Nanobody substitutions against a nuclear transport factor 2 family protein

A methionine on a helix, with leucine and isoleucine close by, gives this site a distinctly greasy patch amid charged side chains. The target is a nuclear transport factor 2 family protein from Bacteroidota, possibly one domain of it, and the binder is a 124-residue nanobody. All structures and binding outcomes here are computed, and none has been measured.

Target sequence: MTTLKENVHTLNNLIISHDTLKAMELFYAHDVQMQENEDSPRQGKEACIEHEKMILDLFDLDYILIDQAINEAGNVVFSEWEMNFTNKETGKSSKRIQVSVQHWHEGLIESEKFYYNRSPKKM

Starting nanobody: QVQLVESGGGLVQAGGSLKVSCAASGRTFSSGFMAWFRQAPGKEREFVSGIHRSDRTFYADSVKGRFTISRDNTKNTVSLQMDSLKPEDTAVYYCAAINIDDLFDLTASEFDYWGQGTQVTVSS

Predicted starting complex, target first:
Amino acid sequence: MTTLKENVHTLNNLIISHDTLKAMELFYAHDVQMQENEDSPRQGKEACIEHEKMILDLFDLDYILIDQAINEAGNVVFSEWEMNFTNKETGKSSKRIQVSVQHWHEGLIESEKFYYNRSPKKM
Amino acid sequence: QVQLVESGGGLVQAGGSLKVSCAASGRTFSSGFMAWFRQAPGKEREFVSGIHRSDRTFYADSVKGRFTISRDNTKNTVSLQMDSLKPEDTAVYYCAAINIDDLFDLTASEFDYWGQGTQVTVSS
């Protein structure tokens, strides 16, 4: 029987190793809800994977895990990530710090919400 | 500097079609990434579709197969053909642009140039 800590360890390693598509395939529930800040939620594993494929087509993403807290009793995982986005065409990069809050059920992620500051450039 | 002007919005019944267009001025059109975003009441702007300067196209999963983005470099326009419209597609549609060198994400905050928006309303 795989514990929450063991699943999270496997998930972290996949993300750090640039295999976020496999991480989603293994750990997202079919009816997962993903939300970025207060944007409209993205519903369903297939939709989340297709969105990630689009992002990976345009950008290389590098992740560094800054800190993580696991509430085993509540099946909730808080992860602070540094993400580095590299534009594949230009080679230029930009960095973002974000927090992920995941609610797990029976070894799968039922929901994940990302919190981060957006840098408005149009002002 | 760069101006983007949307047109073509309106009211349409579910299952219908509508085309929105964006007229661009300035030099950045041919060297950039052009996109459509939409904003439903009470929601943040969300990416709908984009077109790269190489003519590669990108679609949010919710519109893939129903919407088609295209551009005409001779008219400096980008268009979004929207077929099989659903009430959930009701939103203000915004044309946006950015120089490709400055593009790092497909969130609204990454885009430098914006139009005023055109309302699309899909009735049931």
């Amino acid at each position: 029987m795989t514990t929450l800590k063991e699943n999270v360890h496997t998930l972290n390693n996949l993300i750090i190793s640039h295999d976020t598509l496999k991480a989603m395939e293994l750990f997202y529930a079919h009816d997962v809800q993903m939300q970025e800040n207060e944007d409209s939620p993205r519903q369903g594993k297939e939709a989340c994977i297709e969105h990630e494929k689009m992002i990976l087509d345009l950008f290389d993403l590098d992740y560094i895990l800054i800190d993580q807290a696991i509430n085993e009793a509540g099946n909730v995982v808080f992860s602070e990530w540094e993400m580095n986005f590299t534009n594949k065409e230009t080679g230029k990069s930009s960095k973002r710090i974000q927090v992920s809050v995941q609610h797990w059920h029976e070894g799968l992620i039922e929901s994940e919400k990302f919190y981060y500051n957006r840098s408005p450039k149009k002002m | 500097q760069v101006q983007l002007v949307e047109s073509g919005g309106g009211l349409v019944q579910a299952g219908g079609s509508l085309k929105v267009s964006c007229a661009a001025s300035g030099r950045t059109f041919s060297s950039g990434f052009m996109a459509w975003f939409r904003q439903a009441p009470g929601k943040e702007r969300e990416f709908v579709s984009g077109i790269h300067r190489s003519d590669r196209t990108f679609y949010a999963d919710s519109v893939k197969g129903r919407f088609t983005i295209s551009r005409d470099n001779t008219k400096n326009t980008v268009s979004l053909q929207m077929d099989s419209l659903k009430p959930e597609d009701t939103a203000v549609y915004y044309c946006a642009a950015i120089n490709i060198d400055d593009l790092f994400d497909l969130t609204a905050s990454e885009f430098d140039y914006w139009g005023q928006g055109t309302q699309v309303t899909v009735s049931s």

Numbering is sequential along each chain, not by an antibody scheme. Every substitution is in the binder and is made on the parent sequence, meaning the best design so far.

Round 1. The way I see it, D102Y is a predicted loss for binding. The CDR3 aspartate only grazes target K121, yet the tyrosine variant cannot be placed with confidence. So faint a contact does not explain the result, though the larger ring may disturb the loop.

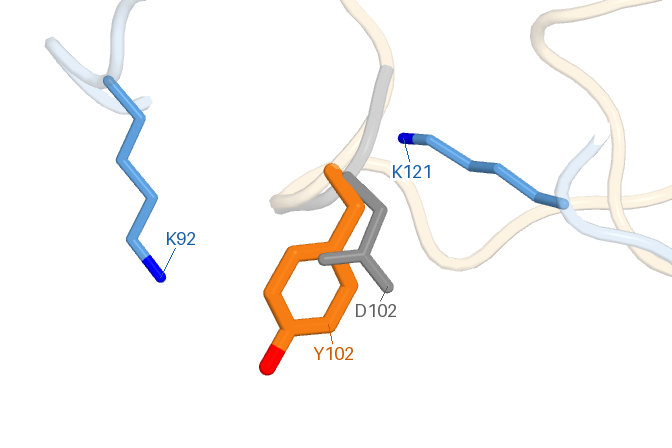
D102Y overlaid on the parent pose near target K92 and K121, with the old side chain gray, the new one orange and target residues blue. Only one of the repeated predictions is pictured each time, with dashes for its possible hydrogen bonds; some don't hold up in repeat predictions, and the text doesn't count them.

Round 2. D101Q appears to impair predicted binding severely. This CDR3 aspartate lies against target K92, and with glutamine no reliable complex emerges. I suspect that a negative charge beside the lysine matters, although the added length could also hurt.

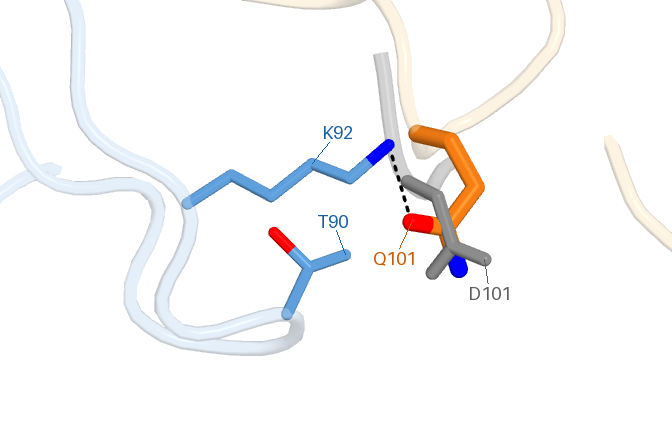
D101Q with target T90 and K92.

Round 3. With L106E in place, predicted binding falls sharply. The CDR3 leucine rests on target M54, I55 and L58, the greasy face of the helix, while the glutamate variant finds no convincing pose. Burying a carboxylate there would probably cost hydration with little in return.

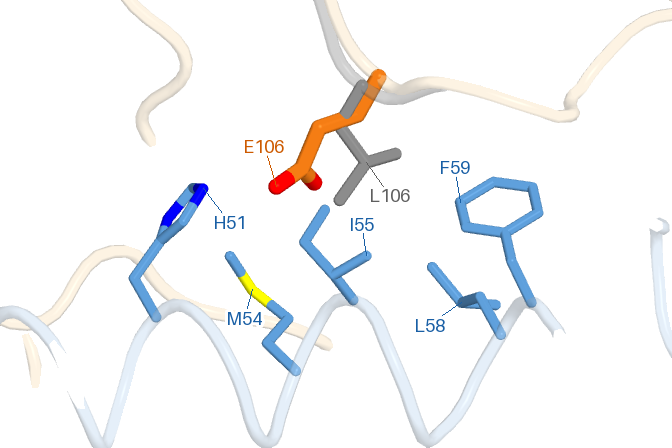
L106E overlaid on the parent pose, with target H51, M54, I55, L58 and F59.

Round 4. H52T is worth a look, because it greatly improves predicted binding. Like the histidine, this CDR2 threonine hydrogen-bonds to target E89, but it also packs against it. Binder S54 now engages E89 through backbone and side-chain hydrogen bonds, and framework E44 bonds to target S40, while binder R53 gives up its salt bridge to E89. The smaller residue may let CDR2 settle around the glutamate. This becomes the parent sequence.

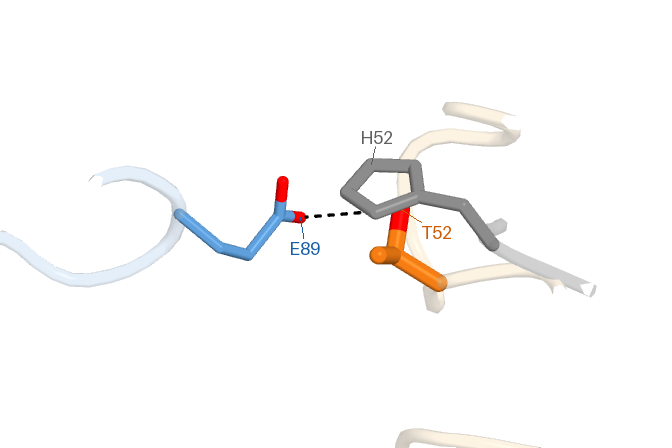
H52T with target E89.

Round 5. L106S, compared with the parent sequence, is predicted to reduce affinity drastically. Leucine covers target M54 and L58, and serine leaves the binding mode unresolved. Since a neutral polar residue fares as badly as glutamate, the likely common cause is the loss of hydrophobic packing.

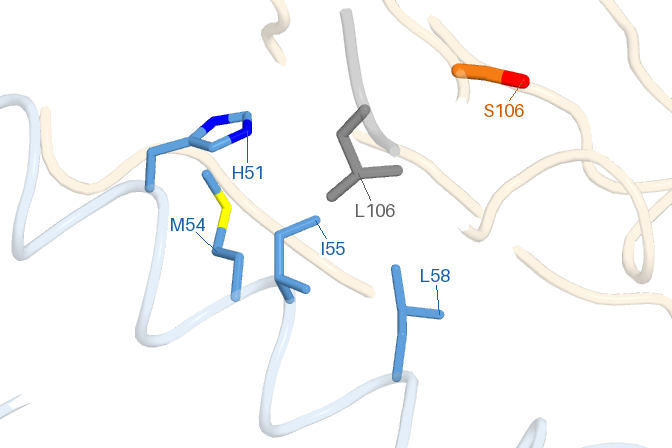
L106S overlaid on the parent pose, with target H51, M54, I55 and L58.

Round 6. Versus the parent sequence, S54H/D105E/S109T binds far worse in the model. Binder H54 keeps a hydrogen bond to target E89 but lacks serine's backbone bond. In CDR3, E105 still bonds to target H51 but leaves I55 and presses against the like-charged E36, while T109 stays with target D39 and R118. Binder I100, L103 and F104 all lose some packing, and the blame cannot be assigned to one substitution.

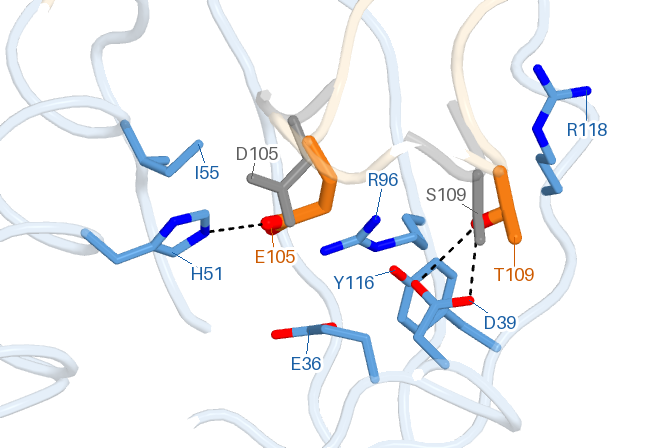
D105E and S109T with target E36, D39, H51, I55, R96, Y116 and R118.

Round 7. As I read it, Y59P/D101K/L106I is a heavy predicted loss for binding. No dependable pose remains. Proline may distort the backbone at the end of CDR2, where tyrosine only brushes target M54. Lysine puts a positive charge where aspartate meets target K92, and isoleucine reshapes the contact with the helix. Any of these could be responsible.

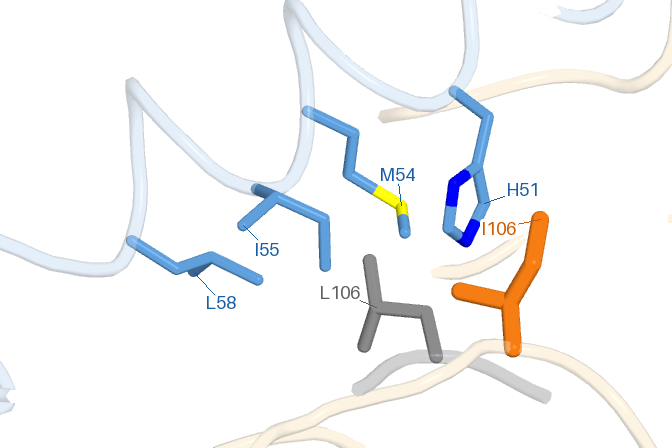
L106I with target H51, M54, I55 and L58.

Round 8. R56K/F104R/T107I appears to improve predicted binding. In CDR2, K56 keeps the hydrogen bond to the backbone of target D57, though not the salt bridge. In CDR3, R104 still packs on target F85, presumably through its aliphatic stem, and adds a hydrogen bond to S94. Binder I107 packs against target E36 and D39, where threonine made only glancing contact. Binder S109 gains a backbone bond to D39, while E44 and T52 lose their hydrogen bonds. The credit belongs to the set, which is carried forward.

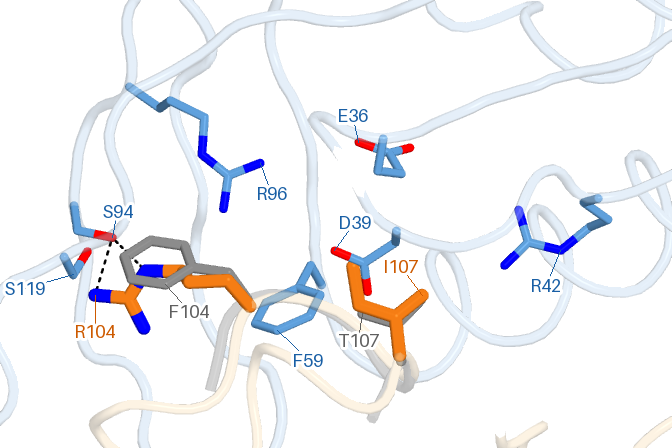
F104R and T107I with target E36, D39, R42, F59, S94, R96 and S119.

Round 9. With F58Y/R104D/E110D in place, predicted binding drops steeply. Binder Y58 retains the packing on target M54, D57 and L58 and adds a hydrogen bond to D57, and D110 keeps the salt bridge to target R118. However, D104 loses the bond to target S94, the pose shifts, and framework K64 parts from target E50. The new hydrogen bond is apparently too little to offset the rearrangement.

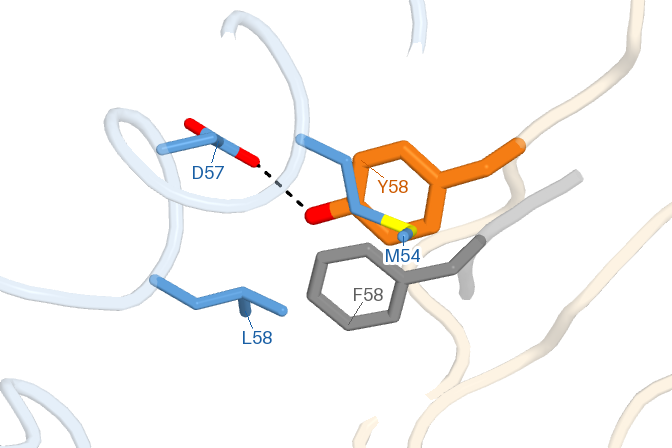
F58Y with target M54, D57 and L58.

Round 10. Y59S/D102N/E110K deserves a look, because it badly impairs predicted binding. Binder positions 59 and 102 go from marginal contact to none that persists. At 110 in CDR3, lysine pairs with target D39 but sits close to the positive R118, formerly the glutamate's partner. That reversal is my main suspect, though it is not isolated, and binder K56 and K64 lose polar contacts too.

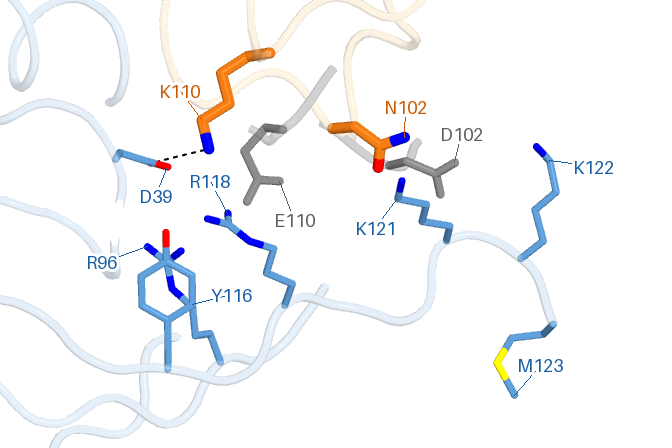
E110K and D102N with target D39, R96, Y116, R118, K121, K122 and M123.

Round 11. S54G/F58S/I107W, compared with the parent sequence, is predicted to weaken affinity greatly. The model offers no trustworthy complex, so I can reason only from the old contacts. Glycine removes the hydroxyl serving target E89, serine removes the ring covering the target helix, and tryptophan may be too large beside target E36 and D39.

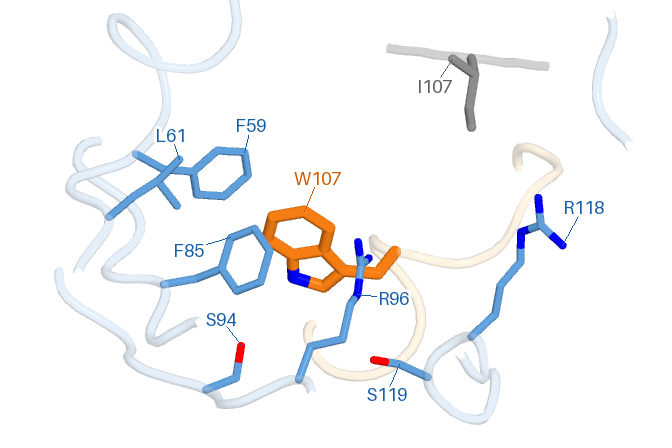
I107W overlaid on the parent pose, with target F59, L61, F85, S94, R96, R118 and S119.

Round 12. Against the parent sequence, I98F/R104Y/E110F is modelled to bind much worse. Again the pose is uncertain. Phenylalanine at 110 cannot form the salt bridge to target R118, and the added rings may crowd CDR3. An aromatic at 104 is not in itself excluded, since earlier parents carry phenylalanine there.

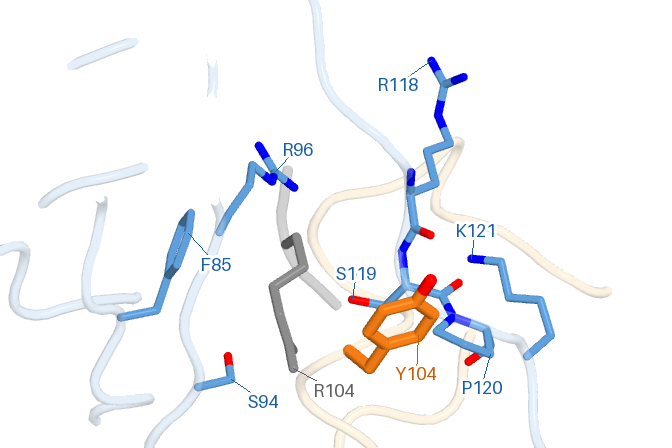
R104Y overlaid on the parent pose, with target F85, S94, R96, R118, S119, P120 and K121.

Round 13. To my eye, D105E is a non-event for predicted binding. Both acids hydrogen-bond to target H51 and sit near the like-charged E36. Glutamate also reaches target R96, but that salt bridge brings no clear benefit, so aspartate stays. This hints that round 6 suffered from its other substitutions or their combination, although the parent differed.

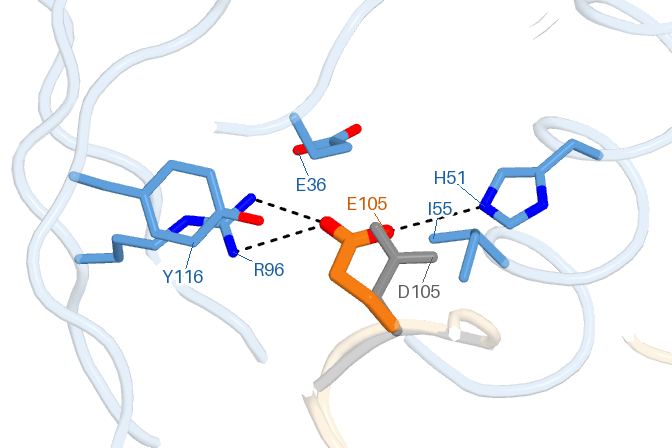
D105E with target E36, H51, I55, R96 and Y116.

Round 14. I98D appears to impair binding in the model. At the base of CDR3, isoleucine scarcely reaches target M123, whereas aspartate forms a salt bridge with target K121. Binder E44 and T52 regain hydrogen bonds, but L103 loses its packing on target L58. Perhaps a nonpolar residue at 98 supports the loop, and that outweighs the polar gains.

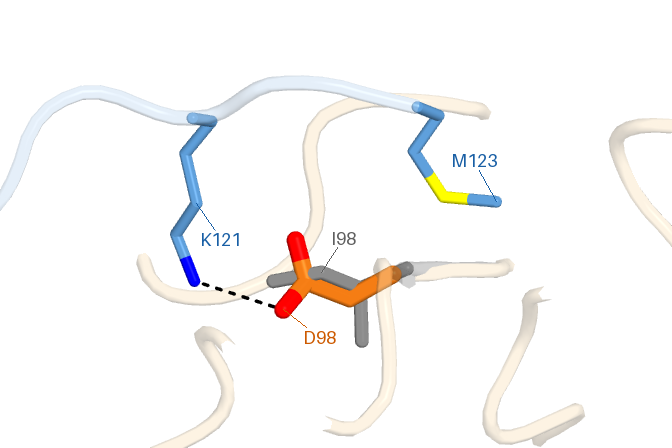
I98D with target K121 and M123.

Round 15. With M34I/I98V/A108P in place, predicted binding rises. Neither I34 in CDR1 nor V98 makes lasting contact with the target, and P108 only skims target D39, as alanine did. The contacts do not explain the gain, though better internal packing or a stiffer CDR3 might. All three substitutions enter the parent sequence.

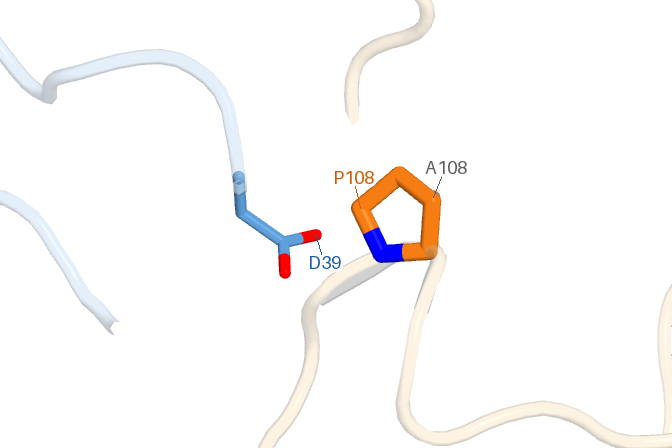
A108P with target D39.

Round 16. R53L is worth a look, because it leaves predicted binding about where it was. This CDR2 arginine is by now only loosely in touch with target E89, and the leucine variant makes a backbone hydrogen bond to it. The charge at 53 seems dispensable, but the parent is retained.

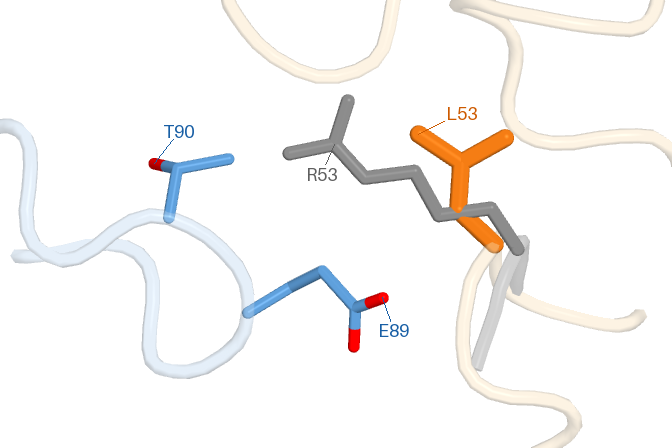
R53L with target E89 and T90.

Round 17. I100T/D105I/L106N, compared with the parent sequence, is predicted to reduce affinity severely. No credible pose is found. Threonine trims the CDR3 side chain lying on target E89 and T90, and isoleucine cannot keep the side-chain bond to target H51. Asparagine makes position 106 polar, which fits rounds 3 and 5, although its share cannot be separated.

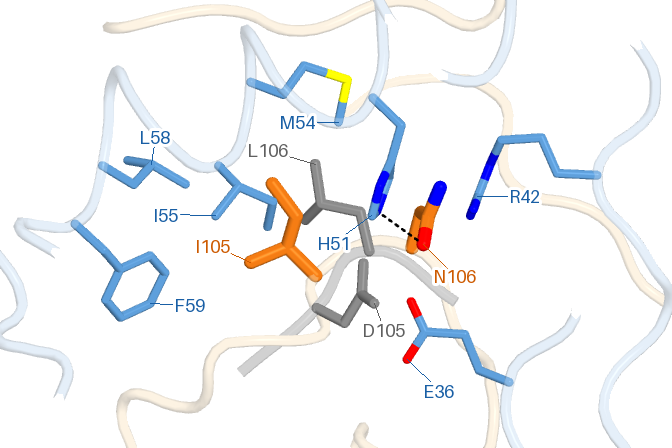
D105I and L106N with target E36, R42, H51, M54, I55, L58 and F59.

Round 18. Versus the parent sequence, S54Y/E110V/D112L binds far worse in the prediction. Binder Y54 merely leans on target E89, without serine's hydrogen bonds, and V110 touches target R118 without a salt bridge. In CDR3, L112 extends the contact from target K121 to M123. The pose shifts, and new bonds from binder N99 and D101 to K121 seem not to compensate.

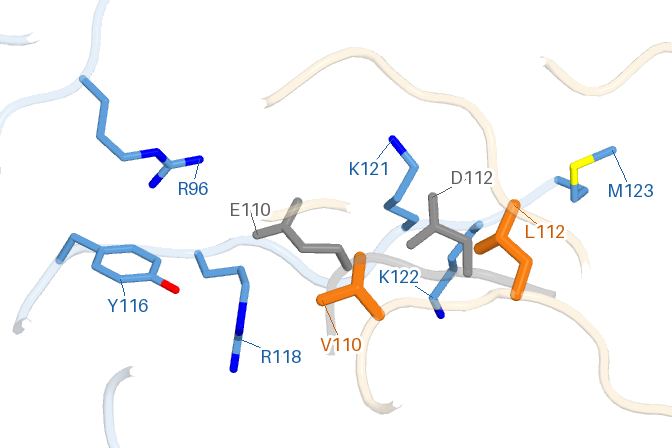
E110V and D112L with target R96, Y116, R118, K121, K122 and M123.

The best design overall comes from round 15 and carries M34I/H52T/R56K/I98V/F104R/T107I/A108P. It has a confidently modelled interface and is predicted to bind far better than the starting nanobody.

Final nanobody: QVQLVESGGGLVQAGGSLKVSCAASGRTFSSGFIAWFRQAPGKEREFVSGITRSDKTFYADSVKGRFTISRDNTKNTVSLQMDSLKPEDTAVYYCAAVNIDDLRDLIPSEFDYWGQGTQVTVSS

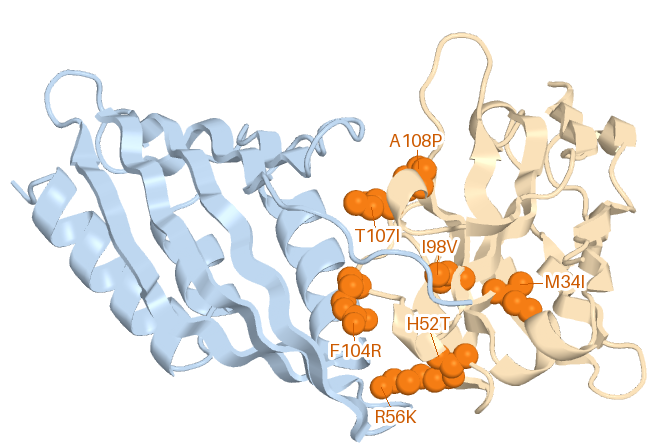
The final complex, with the target pale blue, the binder pale orange and side chains that differ from the start as orange spheres.

For this target, the predictions favor hydrophobic cover over M54 and L58, supplied chiefly by binder L106 and F58, with help from F47 and L103. Target E89 is best served by small hydroxyl residues, binder T52 and S54, with I100 alongside bonding to target N87 through the backbone. Acids suit binder 101, facing target K92, and 110, facing R118, while either acid works at 105 beside target H51. Binder R104 on target F85 and S94, and I107 on target E36 and D39, are favored as part of a set.

The clearest things to avoid are a polar residue at binder 106, loss of the acid at 101, tyrosine at 102 and aspartate at 98. Replacing binder S54 or E110 also looks risky, though those changes are seen only in combinations. An extra salt bridge or hydrogen bond is no guarantee of better predicted binding, particularly when existing packing is lost to make it.